Biochemist: The target is a MazF family transcriptional regulator from candidate division MSBL1, with this sequence: MPYTRGEVVWGPEPFKSVVRPRPWVVLSNEKHPFHGEEYLAATLTTTKRKEVIEIKEEHWIEGGAPKKSYVAPWVIITLKHGDIQEKIGKLKLDFLEKVVEDLKSYISRKND

The starting design is a 66-residue minibinder: MSEAERLLELLRRSGDPADFLEHYERFWDAADAEGVSDEEEERYAELVNEALREMLERARRRERAQ

Modelled complex:
């Protein structure tokens, strides 16, 4: 069954010579042209950095919040369904609207 | 016991996803600071995945028991 928007999954980080697993939140929905095979996802981190979005306890539907948990909205990848190992939680969709707004601000050109 | 090995043991003992997620980045930071080989890093990635699966099994058992 396809992963759904808001699910937090354990999957690979593609940026290193040795693949390390880490948590990702699925942002894409069934309109993705390869939905069920591929997903757009943003990374979760416990490291506070400039422009991360804090995940509070009330934002979790399933799983749990670390004491300090964030989404980095500019760290976006395509995850392949076969590379996702585990579902580890789910975030509320209204929280994800904040993530998408910030992501759009990095790639959208207003007033051009 | 190295710092990476100590942090791996904390991951293995975690009781839920929040506890696990609290420490996994620190584990990788320690492994990087120790300069582990690619082979050691691959082994660590396998052990981290195993620890996650074991934690999820424990959490599911708790939920079914309630």
């Amino acid at each position: 069954m396809p992963y759904t928007r808001g699910e937090v999954v354990w999957g690979p980080e593609p940026f290193k010579s040795v693949v390390r697993p880490r948590p990702w939140v699925v942002l894409s929905n069934e309109k993705h042209p390869f939905h069920g095979e591929e997903y757009l996802a943003a990374t979760l981190t416990t490291t506070k950095r400039k422009e991360v979005i804090e995940i509070k306890e009330e934002h979790w539907i399933e799983g749990g919040a670390p004491k300090k948990s964030y989404v980095a909205p500019w760290v976006i990848i395509t995850l392949k369904h076969g590379d996702i190992q585990e579902k580890i939680g789910k975030l509320k969709l209204d929280f994800l609207e904040k993530v998408v707004e910030d992501l759009k601000s990095y790639i959208s050109r207003k007033n051009d | 016991m190295s710092e990476a090995e100590r942090l791996l043991e904390l991951l293995r003992r975690s009781g839920d996803p929040a506890d696990f997620l609290e420490h996994y980045e620190r584990f990788w930071d320690a492994a990087d600071a120790e300069g582990v080989s690619d082979e050691e890093e691959e082994r660590y990635a396998e052990l981290v995945n195993e620890a996650l699966r074991e934690m999820l099994e424990r959490a599911r058992r708790r939920e079914r028991a309630q």

How does it sit?

Structural biologist: Every structure and outcome here is computed, and none is measured. The binder's second and third helices lie across the target's strands and nearby loops. Binder F20, L21, Y24 and L52 cover a patch formed by target W10, P23 and I88. Around it, binder acids pair with target R20 and R22, and binder R60 with target E86.

Biochemist: The first step is F20Y, E42Q and L56F. Binder F20 rests on target W10, E42 on target V18, and L56 on target E86 and I88.

Structural biologist: Predicted binding is much weaker, so the starting design stays. The new residues keep those partners and F56 also reaches target W10, but the pose shifts, and binder Y24 loses its hydrogen bond to target R22. The bulkier side chains may displace the helices.

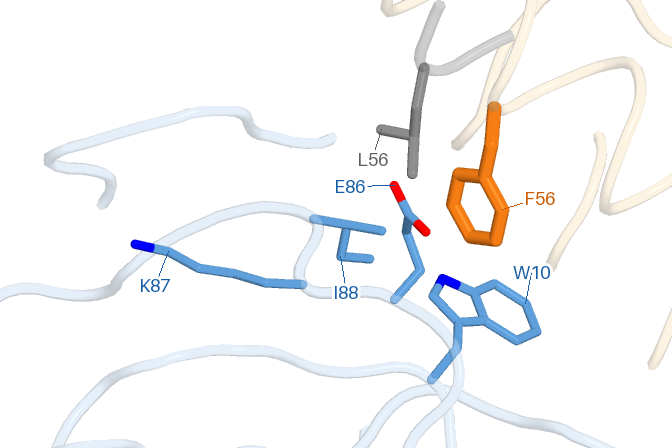
L56F beside target W10, E86, K87 and I88, with the old side chain gray, the new one orange and target residues blue. Dashes in these pictures mark polar contacts in a single prediction; the text goes by what most predictions agree on, which may be fewer bonds.

Biochemist: Next come E22F, E25Q and R53W. Binder E22 hydrogen-bonds to the target's K67 backbone, E25 engages target R22 and T45 through T47, and R53 touches target E86.

Structural biologist: Predicted affinity falls sharply, and the set is dropped. No reliable placement emerges. Neutralizing binder E25 removes a salt bridge partner for target R22, a plausible cause, though the new aromatics could contribute.

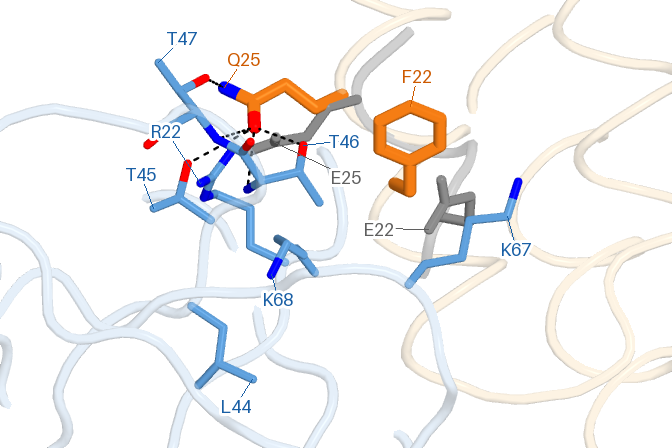
E25Q and E22F near target R22, T45, T46, T47 and K67.

Biochemist: What about E25D, E42R and L52F? Binder E25 holds that arginine and the threonines, E42 meets target V18, and L52 lies against target W10, E86 and I88.

Structural biologist: The modelled interaction gets stronger, making this the working design. D25 keeps target R22, T45 and T46, though not T47. R42 and F52 retain their predecessors' partners. The phenylalanine may fill the hydrophobic patch more fully, but the gain belongs to the set.

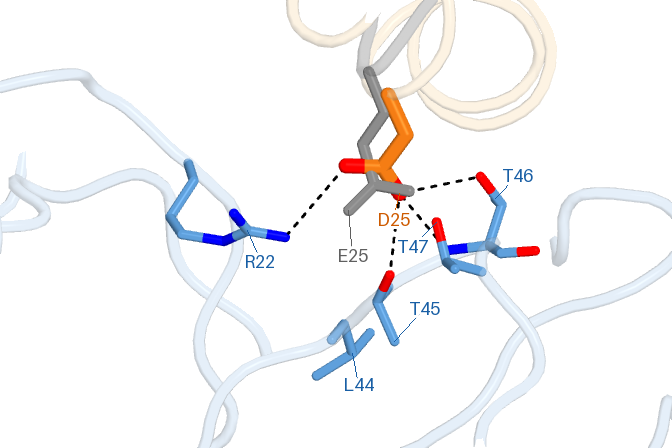
E25D with target R22 and L44 through T47.

Biochemist: Then R53F alone. In the working design, binder R53 only grazes target Q85.

Structural biologist: Predicted affinity rises, and F53 is carried forward. Its ring lies against target W10, Q85 and E86. The added packing probably outweighs the hydrogen bond that binder N49 loses to target Q85.

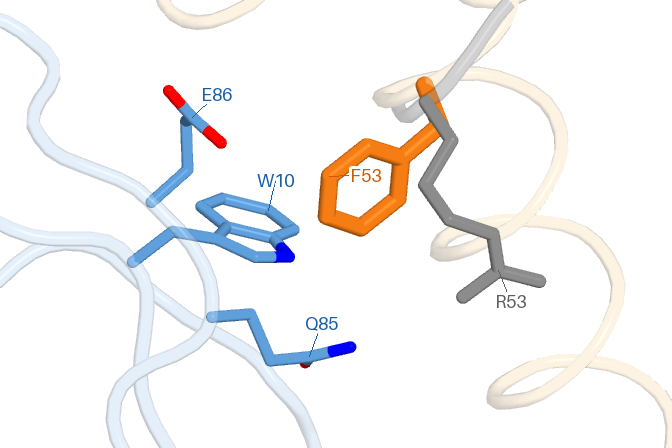
R53F with target W10, Q85 and E86.

Biochemist: And A18D? Binder A18 nestles against target G64 and A65.

Structural biologist: Here predicted binding is weaker, so alanine stays. D18 touches target A65, P66 and K67 without forming a salt bridge to the lysine. A carboxylate pressed against this loop probably sheds water with little compensation.

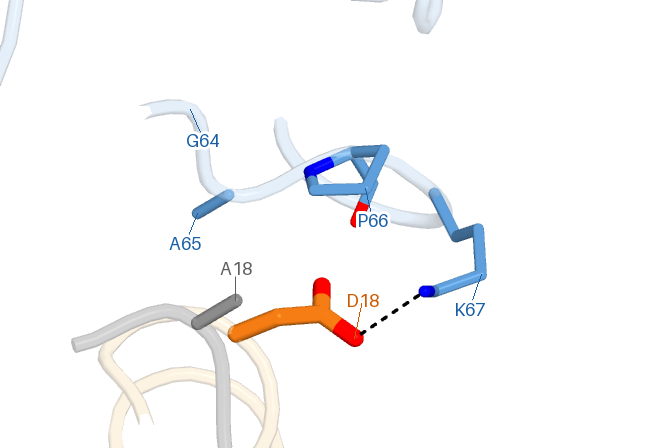
A18D beside target G64, A65, P66 and K67.

Biochemist: Now E54A. Binder E54 has no lasting contact with the target.

Structural biologist: Predicted affinity is essentially unchanged, and the working design keeps glutamate. The alanine makes no steady contact either, consistent with a position outside the interface.

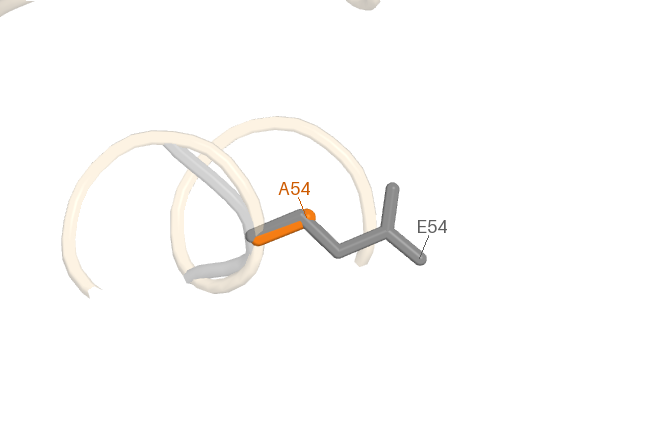
E54A, with no target residue near enough to draw.

Biochemist: Take A18G, F20W, E41D and R42L. Binder A18 sits by target G64 and A65, and F20 on target W10. E41 and R42 touch target V18, and E41 also pairs with target R20.

Structural biologist: The modelled interaction gets weaker, and none is kept. W20, D41 and L42 preserve their contacts, but G18 merely skims the loop. Binder D25 loses its bond to target T45, and binder V48 leaves target W10. Glycine may loosen the helix, or tryptophan may crowd its neighbors.

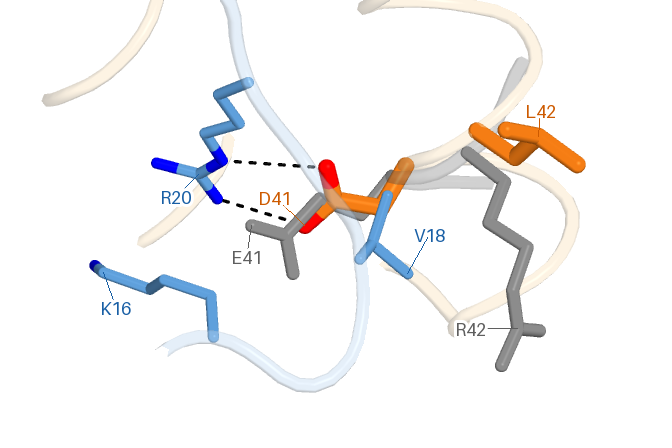
E41D and R42L with target K16, V18 and R20.

Biochemist: How do P17L, E22T, R42V and N49D fare? Binder P17 touches target I88, E22 target K67, and R42 target V18. N49 hydrogen-bonds to target W10 and rests on target P21.

Structural biologist: Predicted affinity falls, leaving the working design as it was. L17, V42 and D49 keep those partners, and D49 adds a bond to target Q85. However, T22 hardly reaches the target, and binder D38 loses a bond to target S17. Threonine and valine also suit helices less well, which may contribute.

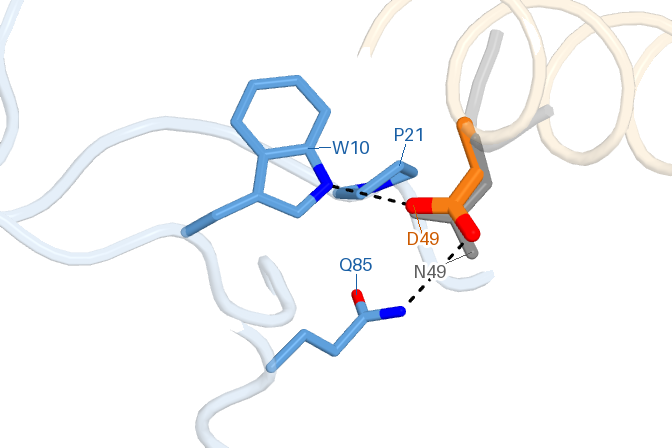
N49D with target W10, P21 and Q85.

Biochemist: What does L56F do by itself? Binder L56 now leans on target E86.

Structural biologist: It makes predicted binding weaker, so leucine remains. The ring touches the same glutamate and gains no partner. The contacts don't explain the loss, though it fits the idea that this substitution contributed in the first step.

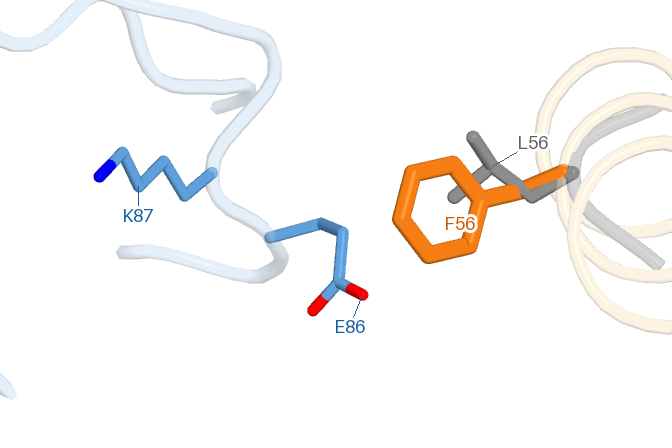
L56F beside target E86 and K87.

Biochemist: Consider D25E, W28Y and E41D. Binder D25 bonds to target R22, T45 and T46. W28 and E41 both meet target R20, and E41 also touches target V18.

Structural biologist: With these, predicted affinity falls, and they are set aside. Y28 and D41 keep their partners. E25 holds target R22 and T45 but loses T46. Glutamate reached T46 in the starting design, so its fit probably depends on the surrounding residues. The smaller ring at 28 may also cover the arginine less well.

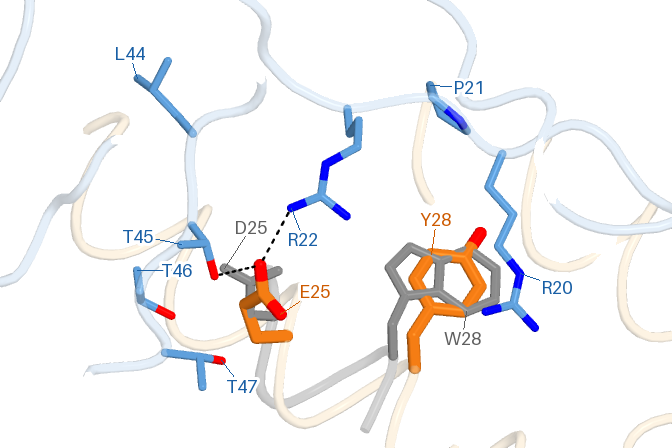
D25E and W28Y with target R20, R22, T45, T46 and their neighbors.

Biochemist: Next are F20M, D32S, V48D and L56I. Binder F20 and V48 contact target W10, D32 pairs with target K16 and R20, and L56 touches target E86.

Structural biologist: The modelled interaction gets far weaker, and the set is discarded. The binder has no dependable pose. Placing a charge against target W10 while removing the acid at 32 could disrupt both packing and salt bridges, though the effects can't be separated.

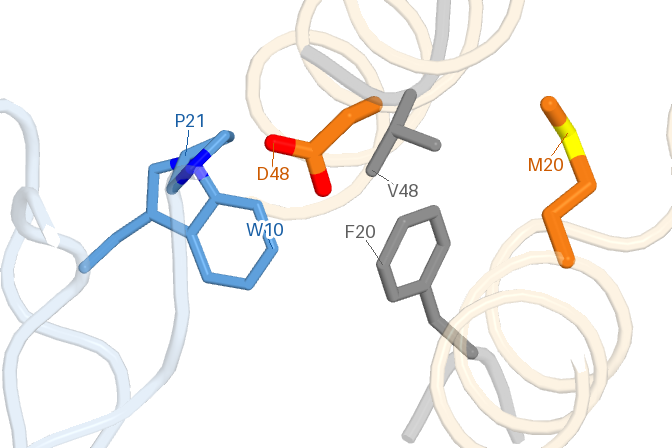
V48D and F20M near target W10 and P21, with the variant overlaid on the earlier design's pose.

Biochemist: And F52N alone? Binder F52 lies against target W10 and I88.

Structural biologist: Predicted binding is much weaker, so phenylalanine stays. This substitution is enough to leave the pose uncertain. Leucine and phenylalanine both support a defined interface, suggesting that this patch needs hydrophobic cover that a small polar amide can't provide.

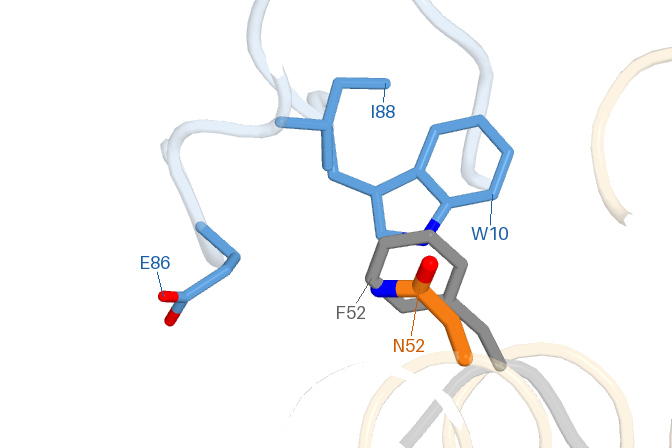
F52N with target W10, E86 and I88.

Biochemist: Then L21F, Y24F, A45V and N49Q. Binder L21 touches target P23, while Y24 lies on target W10 and R22 and bonds to the target's P21 backbone. A45 brushes target V19 and P21, and N49 meets target W10 and P21.

Structural biologist: Predicted affinity rises, and all four enter the working design. F21 spans target W10, P23, P66 and I88. F24 keeps its packing without the hydrogen bond, V45 reaches target R20, and Q49 adds a bond to target Q85. Fuller burial of the hydrophobic patch is a likely reason, though no substitution is isolated.

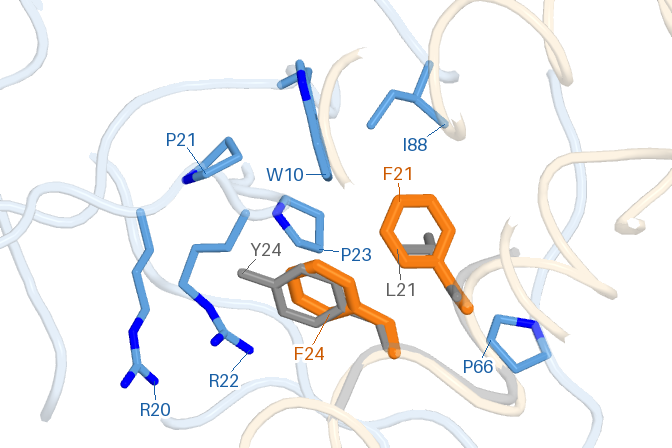
L21F and Y24F among target W10, R22, P23, P66 and I88.

Biochemist: What of D38E, E41K and R60Y? Binder D38 and E41 touch target V18, E41 pairs with target R20, and R60 with target E86.

Structural biologist: Predicted affinity falls steeply, and the working design stands. No trustworthy arrangement is found. Lysine at 41 would bring a positive charge toward target R20, and tyrosine at 60 can't form a salt bridge, so electrostatics probably matter.

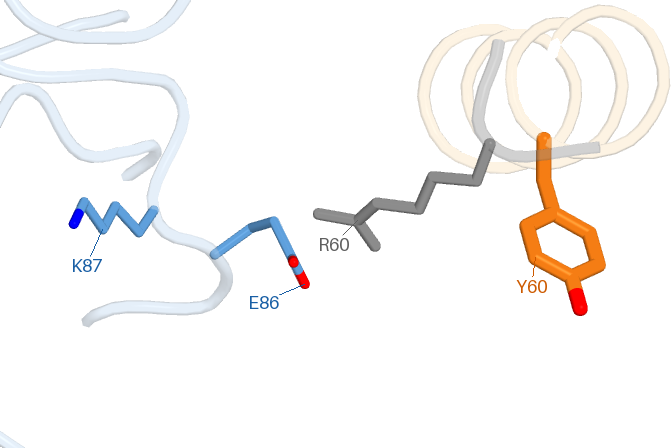
R60Y near target E86 and K87, with the variant overlaid on the earlier design's pose.

Biochemist: Now A18S, F21A, D29E and R60K. Binder A18 touches target A65, and F21 spans target W10, P23, P66 and I88. D29 grazes target T47, and R60 pairs with target E86.

Structural biologist: The modelled interaction gets weaker, so these are left behind. E29 gains a hydrogen bond to target T47, but A21 retains only target P66, S18 skims the loop, and K60 has no steady partner. Losing the ring and the salt bridge probably outweighs the new bond.

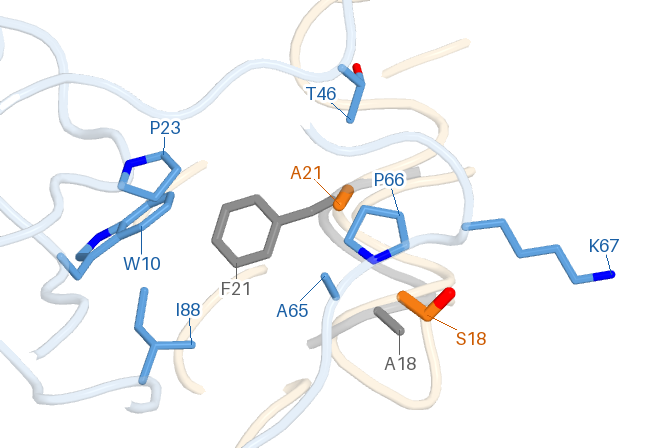
F21A and A18S near target W10, P23, A65, P66 and I88.

Biochemist: And E22V, L56V and R60T? Binder E22 lightly touches target P66 and K67, while L56 and R60 both meet target E86.

Structural biologist: Predicted binding is far weaker, and none is adopted. The binder's placement becomes uncertain. Threonine can't replace the salt bridge, and all the new residues are beta-branched, which may destabilize the helices.

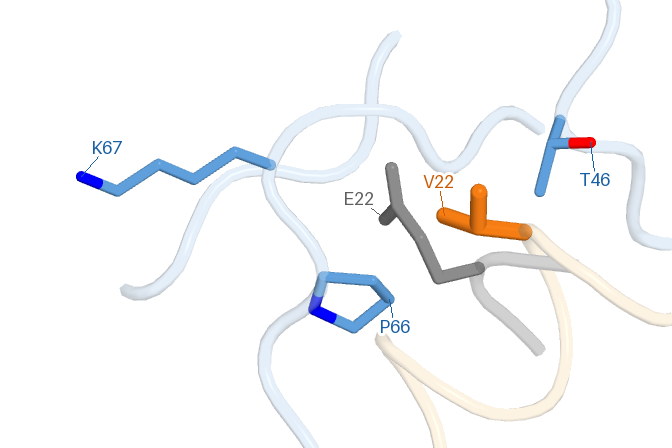
E22V beside target T46, P66 and K67.

Biochemist: Which design is best overall?

Structural biologist: The one from step thirteen: MSEAERLLELLRRSGDPADFFEHFDRFWDAADAEGVSDEEERRYVELVQEAFFEMLERARRRERAQ

It carries L21F, Y24F, E25D, E42R, A45V, N49Q, L52F and R53F. Its interface is modelled with confidence, and its predicted binding is much stronger than the starting design's.

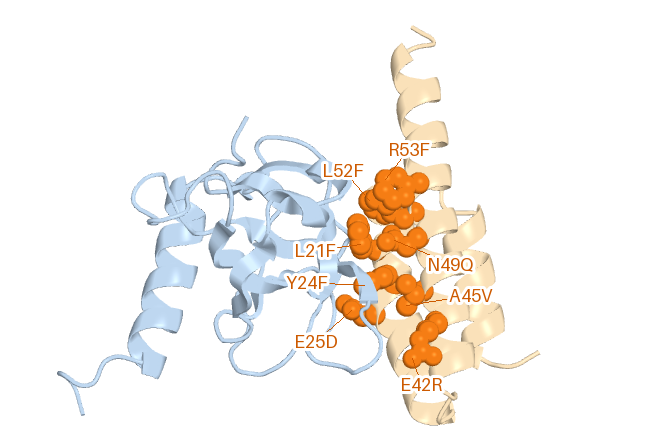
The final complex, with the target pale blue, the binder pale orange and side chains that differ from the start as orange spheres.

Biochemist: So what does this target want from a binder?

Structural biologist: The predictions favor hydrophobic cover over target W10 and the neighboring P23, P66 and I88, supplied by phenylalanines at binder 20, 21, 24, 52 and 53 and valine at 48. The evidence is most direct for 52 and 53, which change on their own.

Around that core, they favor complementary charges: binder D25 for target R22 and the adjacent threonines, D32 and E41 for target R20, and R60 for target E86. Binder W28 and V45 add packing against target R20, and Q49 hydrogen-bonds to target W10 and Q85. These preferences rest on contacts and grouped substitutions, so they are less certain.

They disfavor a small polar residue at binder 52, aspartate in place of alanine at 18, and phenylalanine in place of leucine at 56. Removing or reversing the paired charges also looks best avoided, since every set that does so lowers predicted affinity.